Mutations of a nanobody against a RelE/ParE family toxin

The target is a type II toxin-antitoxin system RelE/ParE family toxin from Sphingomonadaceae, with the sequence: MRRVVWSERARADYLAAIRYFADDDPDAAERVGRAIHRTGEQLGEFSTGHPGRIIGTYEKSVQRFPYIIAYTLADNGRTVAILRVIHTSRDWREDESPG

The starting nanobody, numbered sequentially like the target, is: QVQLQESGGGLVQAGGSLTLSCAVSGLSGKPSGMGWFRQAPGKEREFVAAISLSSGSTYYTDSVKGRFTISRDNAKNTVFLQMNSLKPEDTAVYYCAASFLYFPEPSTSDPDYIYWGQGTQVTVSS

Predicted structure:
């Protein structure tokens, strides 16, 4: 089982995803908050993401929400380092690389 | 709409006790964590205490450790702040706040809290 760590930028991305729903749909804010966290923590058991758009990174889709988690494996695969939480149709930019 | 309602504030003599409560409404689930912040006149709002509603972990700012206790009633999305041995320096408006960041440690950082109450005044006379 790998240790999962979230970068400062990934934490800010995660908060921004929650805030996107918070005013208009608080129950969706709760659900997206759980979904993002669960997706990232499950990478500690199984690194099920596919190779990312940036060499050396992996990406895992958050089910039921248009977000991906971008991450890398560190400490000889003992650590999942979550670098970004990215909205798949709104916020993705090629110049915003993980980590 | 999510609303956080603080209650239990008031005037108390130094050395006394108060219990604040905060109830969350307008949400069918529960927040991942809740916290208390306070703001004295002319000062920035500062962290007081927080609790994770998933893990039960708590954290306190140094000036209140041993005097204040945060606790929860999970059935009602309500948290409490028991304040003992109150000092004039504890005089402030106390705000309840809620977060959906599902980390096991509760956050001490103001920006991590999404929903905020209107505040309740606590005044400690010497």
């Amino acid at each position: 089982m790998r240790r999962v760590v979230w970068s400062e930028r990934a934490r800010a991305d995660y908060l921004a995803a929650i805030r996107y729903f918070a005013d208009d749909d608080p129950d969706a804010a709760e659900r997206v908050g759980r979904a993002i966290h669960r997706t990232g923590e499950q990478l500690g058991e199984f690194s099920t993401g596919h190779p990312g758009r940036i060499i050396g990174t992996y990406e895992k889709s958050v089910q039921r929400f248009p977000y991906i988690i971008a991450y890398t494996l560190a400490d000889n695969g003992r650590t999942v380092a979550i670098l970004r939480v990215i909205h798949t149709s709104r916020d993705w930019r090629e110049d915003e690389s993980p980590g | 709409q999510v609303q956080l309602q603080e209650s239990g504030g008031g005037l108390v003599q130094a050395g006394g006790s108060l219990t604040l409560s905060c109830a969350v409404s307008g949400l069918s689930g529960k927040p991942s964590g809740m916290g208390w912040f306070r703001q004295a006149p002319g000062k920035e709002r500062e962290f007081v205490a927080a609790i994770s509603l998933s893990s039960g972990s708590t954290y306190y700012t140094d000036s209140v450790k041993g005097r204040f206790t945060i606790s929860r009633d999970n059935a009602k999305n309500t948290v409490f702040l028991q304040m003992n041995s109150l000092k004039p320096e504890d005089t402030a408006v106390y705000y309840c706040a809620a977060s959906f960041l599902y980390f096991p440690e509760p956050s001490t950082s103001d920006p991590d809290y999404i929903y905020w109450g209107q505040g309740t005044q606590v005044t400690v006379s010497s």

All structures and outcomes here come from computation, not measurement.

The first design puts alanine in place of the nanobody's Gly33 in CDR1 and arginine in place of Ser109 in CDR3, neither of which touches the target consistently. This variant is predicted to bind more avidly than the starting nanobody and becomes the running best. Ala33 remains unengaged, whereas Arg109 forms a salt bridge with target Glu8. That pairing plausibly explains the gain, despite the like charge of target Arg11 nearby.

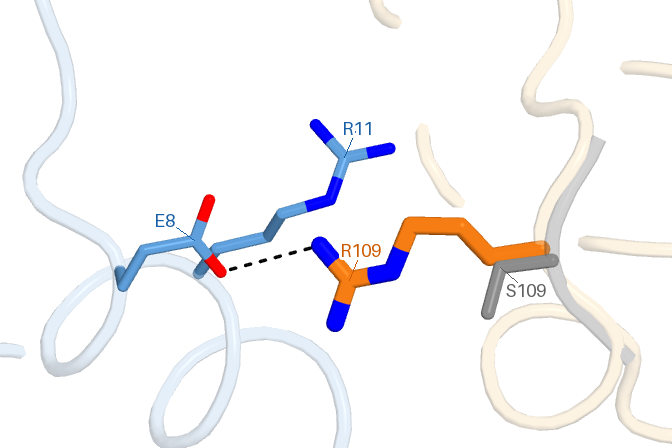
Arginine (orange) in place of Ser109 (gray), with target Glu8 and Arg11 (blue). Throughout, dashed lines are the polar contacts of just the one model drawn; a bond that most other predictions lack is treated as absent in the text.

The second design has arginine in place of Ser28, which hydrogen-bonds to target Asp27, and methionine in place of Phe103, which lies against target Trp6, Arg11, Tyr14 and His37. In comparison to the running best, it shows essentially no change in predicted affinity and is set aside. Arg28 keeps the backbone hydrogen bond and adds a salt bridge to Asp27, while Met103 reaches only Trp6 and Tyr14. The new charge pair may offset the lost packing.

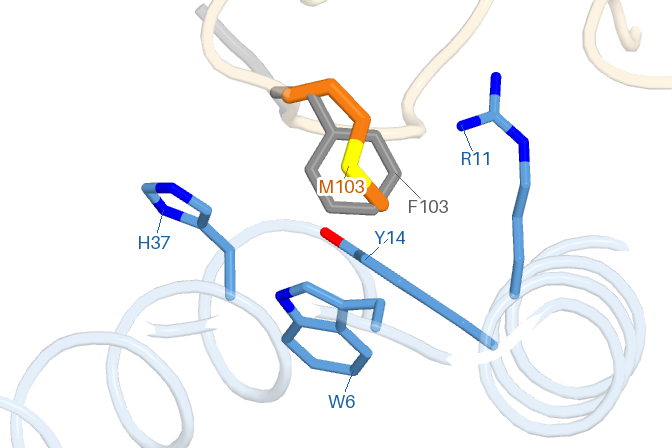
Methionine in place of Phe103, with target Trp6, Arg11, Tyr14 and His37.

The third design puts aspartate in place of both Gly26 and Ser107, which graze target Pro26 and Arg11, respectively. Its computed binding is judged far worse than that of the running best. Asp26 makes no lasting contact, and Asp107 forms a salt bridge with Arg11, so the contacts do not explain the loss.

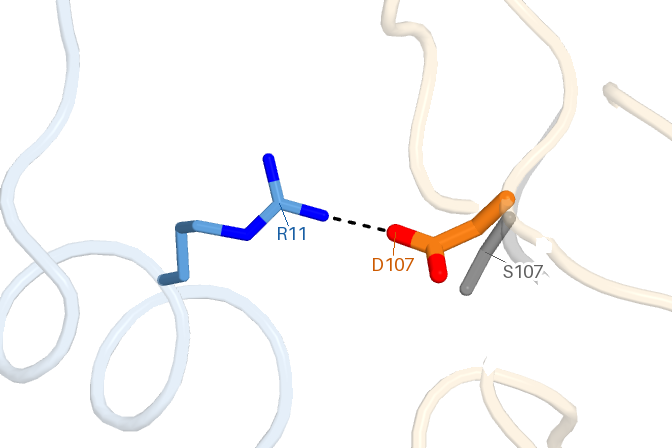
Aspartate in place of Ser107, with target Arg11.

The fourth design carries tyrosine in place of Leu27, histidine in place of Ser28, glutamate in place of Arg109 and valine in place of Tyr115. The outgoing residues contact target Pro26, Asp27, Glu8 and Ala22, respectively. The variant shows much poorer predicted binding and cannot be placed reliably on the target. Glu109 might repel Glu8, but its effect is inseparable from the other changes.

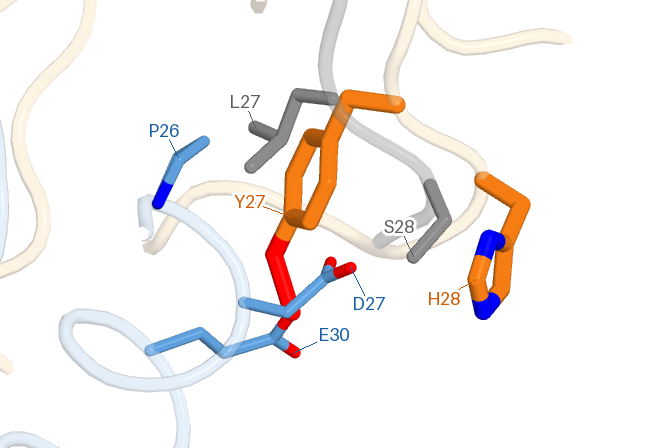
Tyrosine in place of Leu27 and histidine in place of Ser28, with target Pro26, Asp27 and Glu30.

The fifth design puts threonine in place of Gly29, which brushes target Asp27 and Glu30, and tyrosine in place of Phe100, a CDR3 residue resting against target Ile18, Ala29 and Glu30. This nanobody is expected to bind far more weakly than the running best. Thr29 now leans on Glu30, and Tyr100 keeps the same neighbours. The tyrosine hydroxyl may suit this partly nonpolar patch poorly, or CDR1 may need the flexibility of glycine.

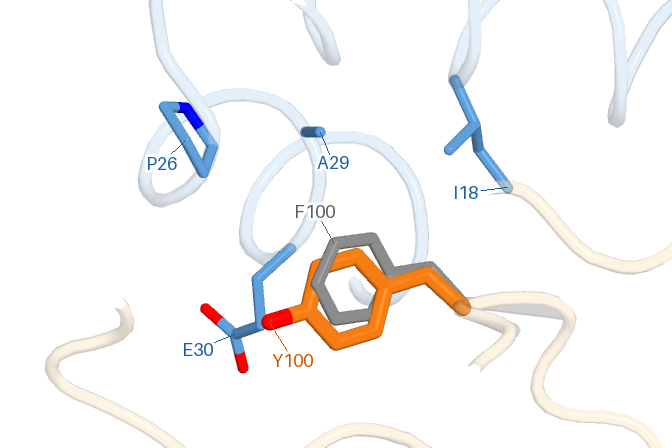
Tyrosine in place of Phe100, with target Ile18, Pro26, Ala29 and Glu30.

The sixth design has leucine in place of Phe100 on that same patch, and lysine in place of Pro111, whose backbone hydrogen-bonds to target Arg19. It is predicted to bind more avidly than the running best, and both mutations are carried forward. Leu100 touches target Ile18 and Ala29, Lys111 preserves the backbone bond, and the nanobody's Gly29 gains a backbone hydrogen bond to target Glu30. A smaller hydrophobic side chain may let CDR1 settle closer, although the lysine could also contribute.

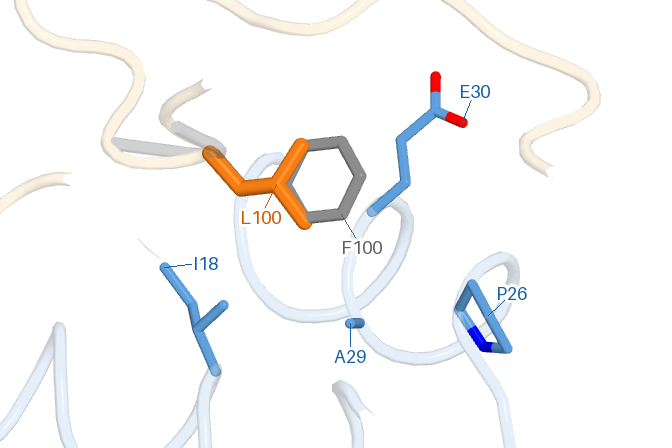
Leucine in place of Phe100, with target Ile18, Pro26, Ala29 and Glu30.

The seventh design puts tyrosine in place of Leu100, beside target Ile18 and Ala29, and serine in place of Arg109, the partner of target Glu8. In comparison to the running best, it shows a large loss of predicted affinity. Tyr100 additionally reaches target Glu30, but the nanobody's Gly29 loses its bond to that residue, and the Glu8 salt bridge disappears. Either loss could matter.

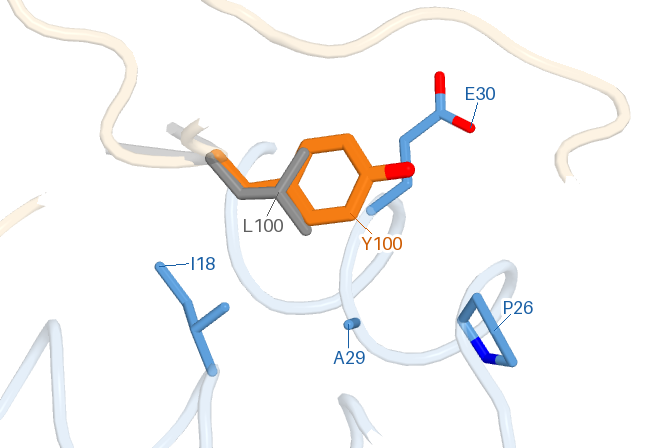
Tyrosine in place of Leu100, with target Ile18, Pro26, Ala29 and Glu30.

The eighth design has arginine in place of Tyr102 and tryptophan in place of Tyr113. Tyr102 lies along target Gly33, Arg34 and His37 and makes backbone hydrogen bonds to target Tyr14 and His37, while the Tyr113 backbone bonds to target Arg19. Computed binding is judged about equivalent, and the running best stands. These backbone bonds all survive, which may explain the tolerance. Arg102 gains a salt bridge with target Glu30 but sits near the positive Arg34, and the nanobody's Gly29 and Asp112 lose their respective bonds to target Glu30 and Arg11.

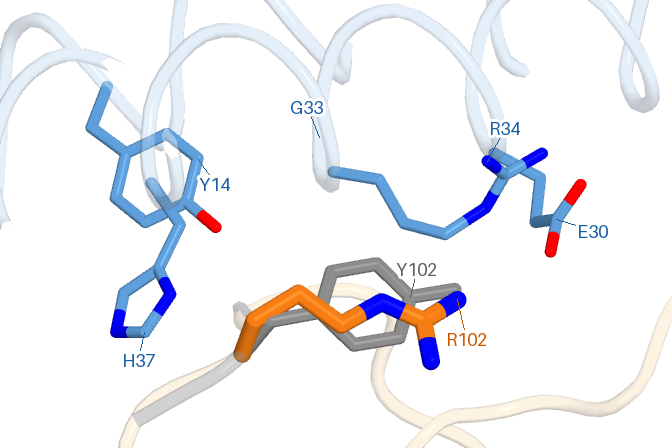
Arginine in place of Tyr102, with target Tyr14, Glu30, Gly33, Arg34 and His37.

The ninth design puts isoleucine in place of Leu101, which contacts target Tyr14 and Leu15, and arginine in place of Tyr115, which rests on target Ala22 and hydrogen-bonds to its backbone. The variant shows much poorer modelled binding, with no dependable arrangement of the complex. Branching near the backbone at 101 or a charge beside Ala22 could be responsible.

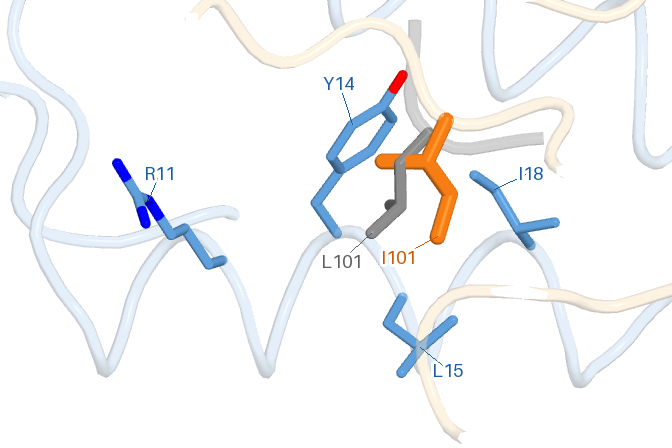
Isoleucine in place of Leu101, with target Arg11, Tyr14, Leu15 and Ile18.

The tenth design carries lysine in place of Leu100 and methionine in place of Leu101. Together these leucines cover target Tyr14, Leu15, Ile18 and Ala29. This nanobody is expected to bind far more weakly than the running best, and its position on the target is uncertain. Burying a charge against Ile18 would probably be costly, though the methionine may share the blame.

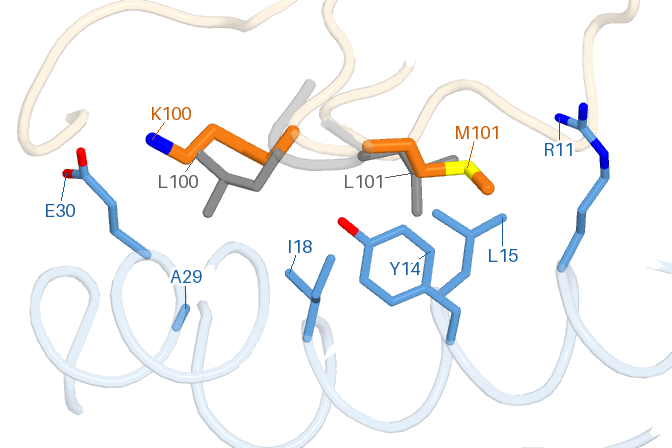
Lysine in place of Leu100 and methionine in place of Leu101, with target Arg11, Tyr14, Leu15, Ile18, Ala29 and Glu30.

The eleventh design has isoleucine in place of Gly26 and threonine in place of Ser107, both at the fringe of the interface. It also puts valine in place of Leu100, against target Ile18 and Ala29, and glycine in place of Asp112, which forms a salt bridge with target Arg11. It is predicted to bind much less avidly than the running best. Val100 trades Ala29 for target Glu30, and the other new residues make no stable contact. The nanobody's Val2, Leu27 and Ser28 lose interactions with target Pro26 and Asp27, which its Tyr115 now reaches, suggesting an unfavorable shift of the binder.

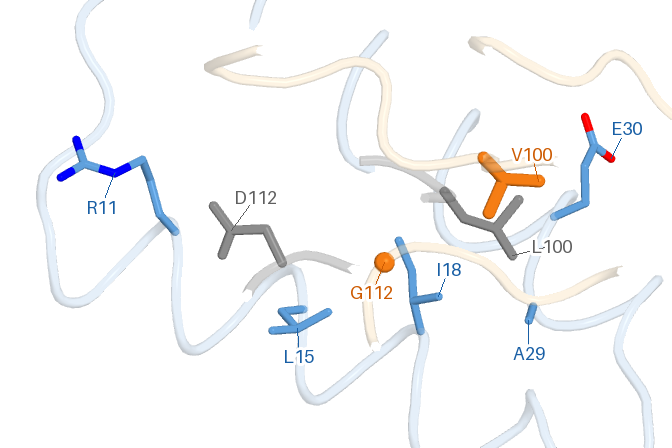
Valine in place of Leu100 and glycine in place of Asp112, with target Arg11, Leu15, Ile18, Ala29 and Glu30.

The twelfth design puts proline in place of Ser28, glutamate in place of Gly29, valine in place of Leu101 and lysine in place of Arg109. The first two positions hydrogen-bond to target Asp27 and Glu30, the third touches target Tyr14 and Leu15, and the fourth pairs with target Glu8. In comparison to the running best, predicted affinity falls steeply, and no trustworthy complex emerges. Among several possible causes, proline cannot donate a backbone hydrogen bond, and Glu29 would face an acidic surface.

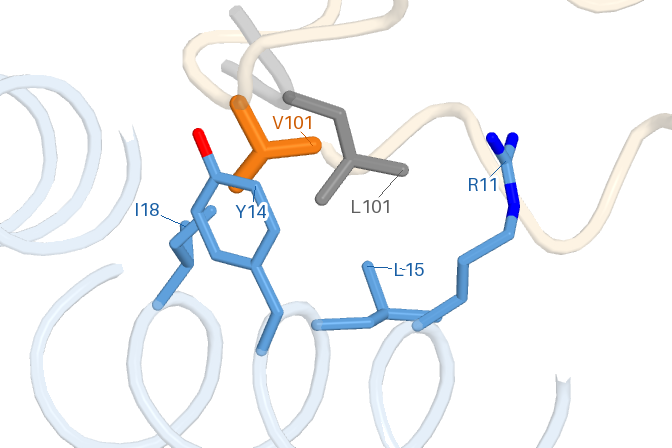
Valine in place of Leu101, laid onto the earlier design's pose, with target Arg11, Tyr14, Leu15 and Ile18.

The thirteenth design has isoleucine in place of Leu27, which rests on target Pro26, and valine in place of Gly29, whose backbone bonds to target Glu30. Its computed binding is judged far worse than that of the running best. Ile27 retains its contact, whereas Val29 touches Glu30 without the hydrogen bond. As with threonine and glutamate, a side chain at 29 may disturb the loop.

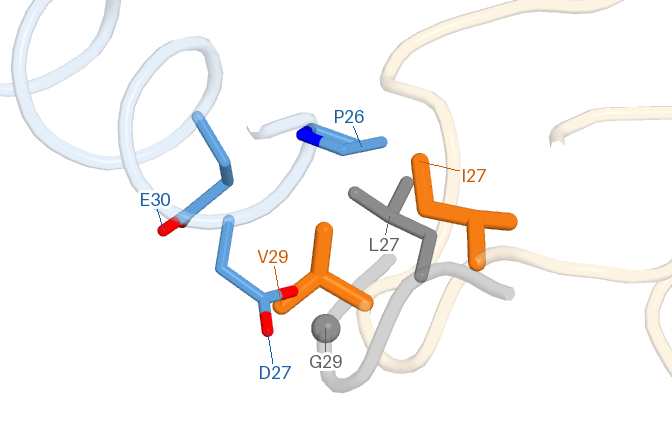
Isoleucine in place of Leu27 and valine in place of Gly29, with target Pro26, Asp27 and Glu30.

The fourteenth design again puts isoleucine in place of Leu27, beside target Pro26, now with phenylalanine in place of Leu100, beside target Ile18 and Ala29. The variant shows poorer predicted binding. Those contacts persist, and Phe100 adds target Glu30. The result fits a preference for leucine at 100 without isolating it, and the milder decline suggests that Val29 contributes to the preceding loss.

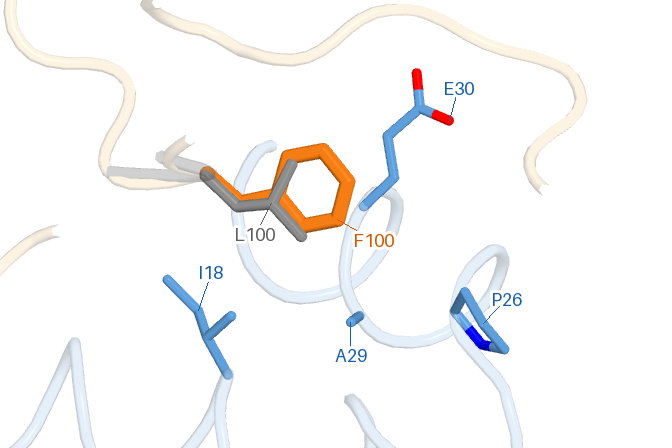
Phenylalanine in place of Leu100, with target Ile18, Pro26, Ala29 and Glu30.

The fifteenth design carries serine in place of Lys30, whose backbone bonds to target Glu30 and Arg34, and alanine in place of Leu101, against target Tyr14 and Leu15. It adds threonine in place of Ser99 and glutamate in place of Asp110, both without regular target contact. This nanobody is expected to bind more strongly than the running best and replaces it. Ala101 keeps Tyr14, Ser30 and Thr99 only graze Glu30 and Leu15, and Glu110 stays unengaged. The nanobody's Tyr102 loses its bond to target His37, and its Phe103 leaves target Trp6 and His37. These thinner contacts do not explain the gain.

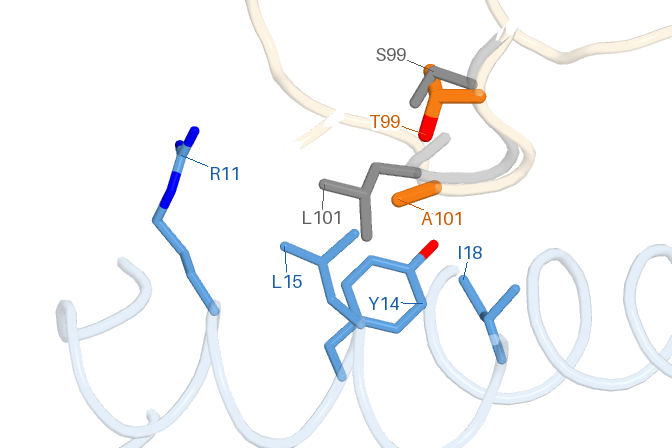
Alanine in place of Leu101 and threonine in place of Ser99, with target Arg11, Tyr14, Leu15 and Ile18.

The sixteenth design puts isoleucine in place of Thr99, tyrosine in place of Leu100, leucine in place of Asp112 and asparagine in place of Tyr113. Thr99 skims target Leu15, Leu100 covers target Ile18, Ala29 and Glu30, Asp112 engages target Arg11 and Leu15, and Tyr113 bonds to target Arg19. The variant is predicted to bind far less avidly than the running best, and its docking is unresolved. Both tyrosine at 100 and removal of Asp112 accompany earlier large losses, making them plausible causes.

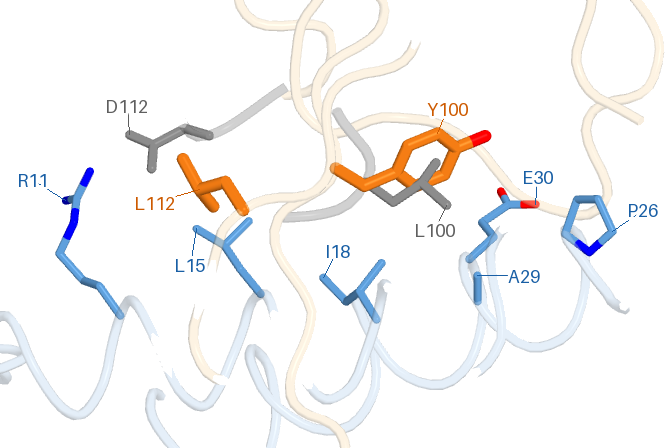
Tyrosine in place of Leu100 and leucine in place of Asp112, laid onto the earlier design's pose, with target Arg11, Leu15, Ile18, Pro26, Ala29 and Glu30.

The seventeenth design has tryptophan in place of Lys111, whose backbone bonds to target Arg19, and methionine in place of Tyr115, the partner of target Ala22. In comparison to the running best, predicted affinity is about unchanged, and neither mutation is kept. Trp111 retains the bond and lies against Arg19, while the nanobody's Ser107 and Arg109 gain contacts with target Arg11. These additions may compensate for Met115 losing touch with the target.

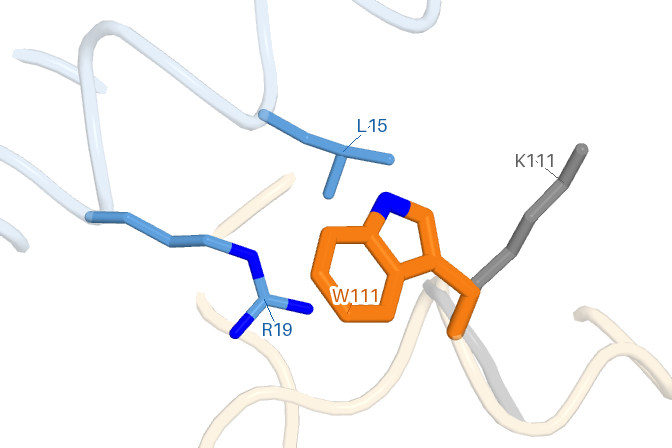
Tryptophan in place of Lys111, with target Leu15 and Arg19.

The best design overall is the fifteenth, which has a confidently modelled interface and is predicted to bind far better than the start. It carries Ser30, Ala33, Thr99, Leu100, Ala101, Arg109, Glu110 and Lys111: QVQLQESGGGLVQAGGSLTLSCAVSGLSGSPSAMGWFRQAPGKEREFVAAISLSSGSTYYTDSVKGRFTISRDNAKNTVFLQMNSLKPEDTAVYYCAATLAYFPEPSTREKDYIYWGQGTQVTVSS

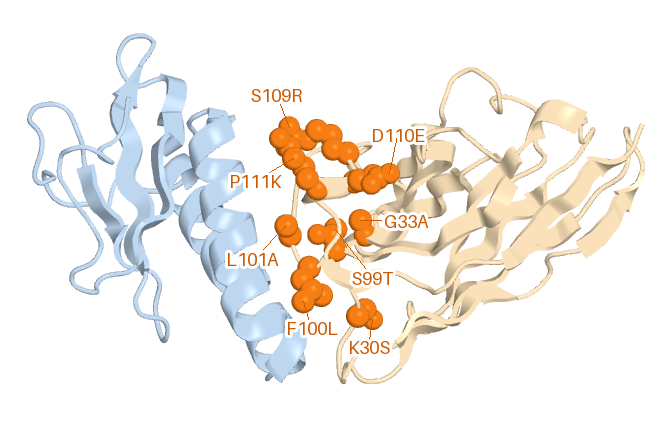
The whole final complex, with the target pale blue, the nanobody pale orange and side chains that differ from the start as orange spheres.

The predictions favor a binder whose CDR3 covers the target's helices with well-fitted hydrophobic side chains: Leu100 on target Ile18 and Ala29, Ile114 on Ile18 and Arg19, and Phe103 on Arg11 and Leu15. Alanine suffices at 101 against target Tyr14. Alongside these, they favor complementary charges, with Arg109 facing target Glu8 and Asp112 facing target Arg11. Binder positions 102, 111 and 113 hydrogen-bond through their backbones and appear to accept some other large side chains. In CDR1, the preferred arrangement is Leu27 on target Pro26, a hydrogen-bonding residue at 28 for target Asp27, and glycine at 29.

The predictions disfavor replacing the binder's Gly26, Gly29, Ser107 or Asp112, or removing the positive charge at 109. They also weigh against aromatic residues, lysine or valine at 100, isoleucine, valine or methionine at 101, and valine or arginine at 115. Because every design combines mutations, each of these preferences remains an inference.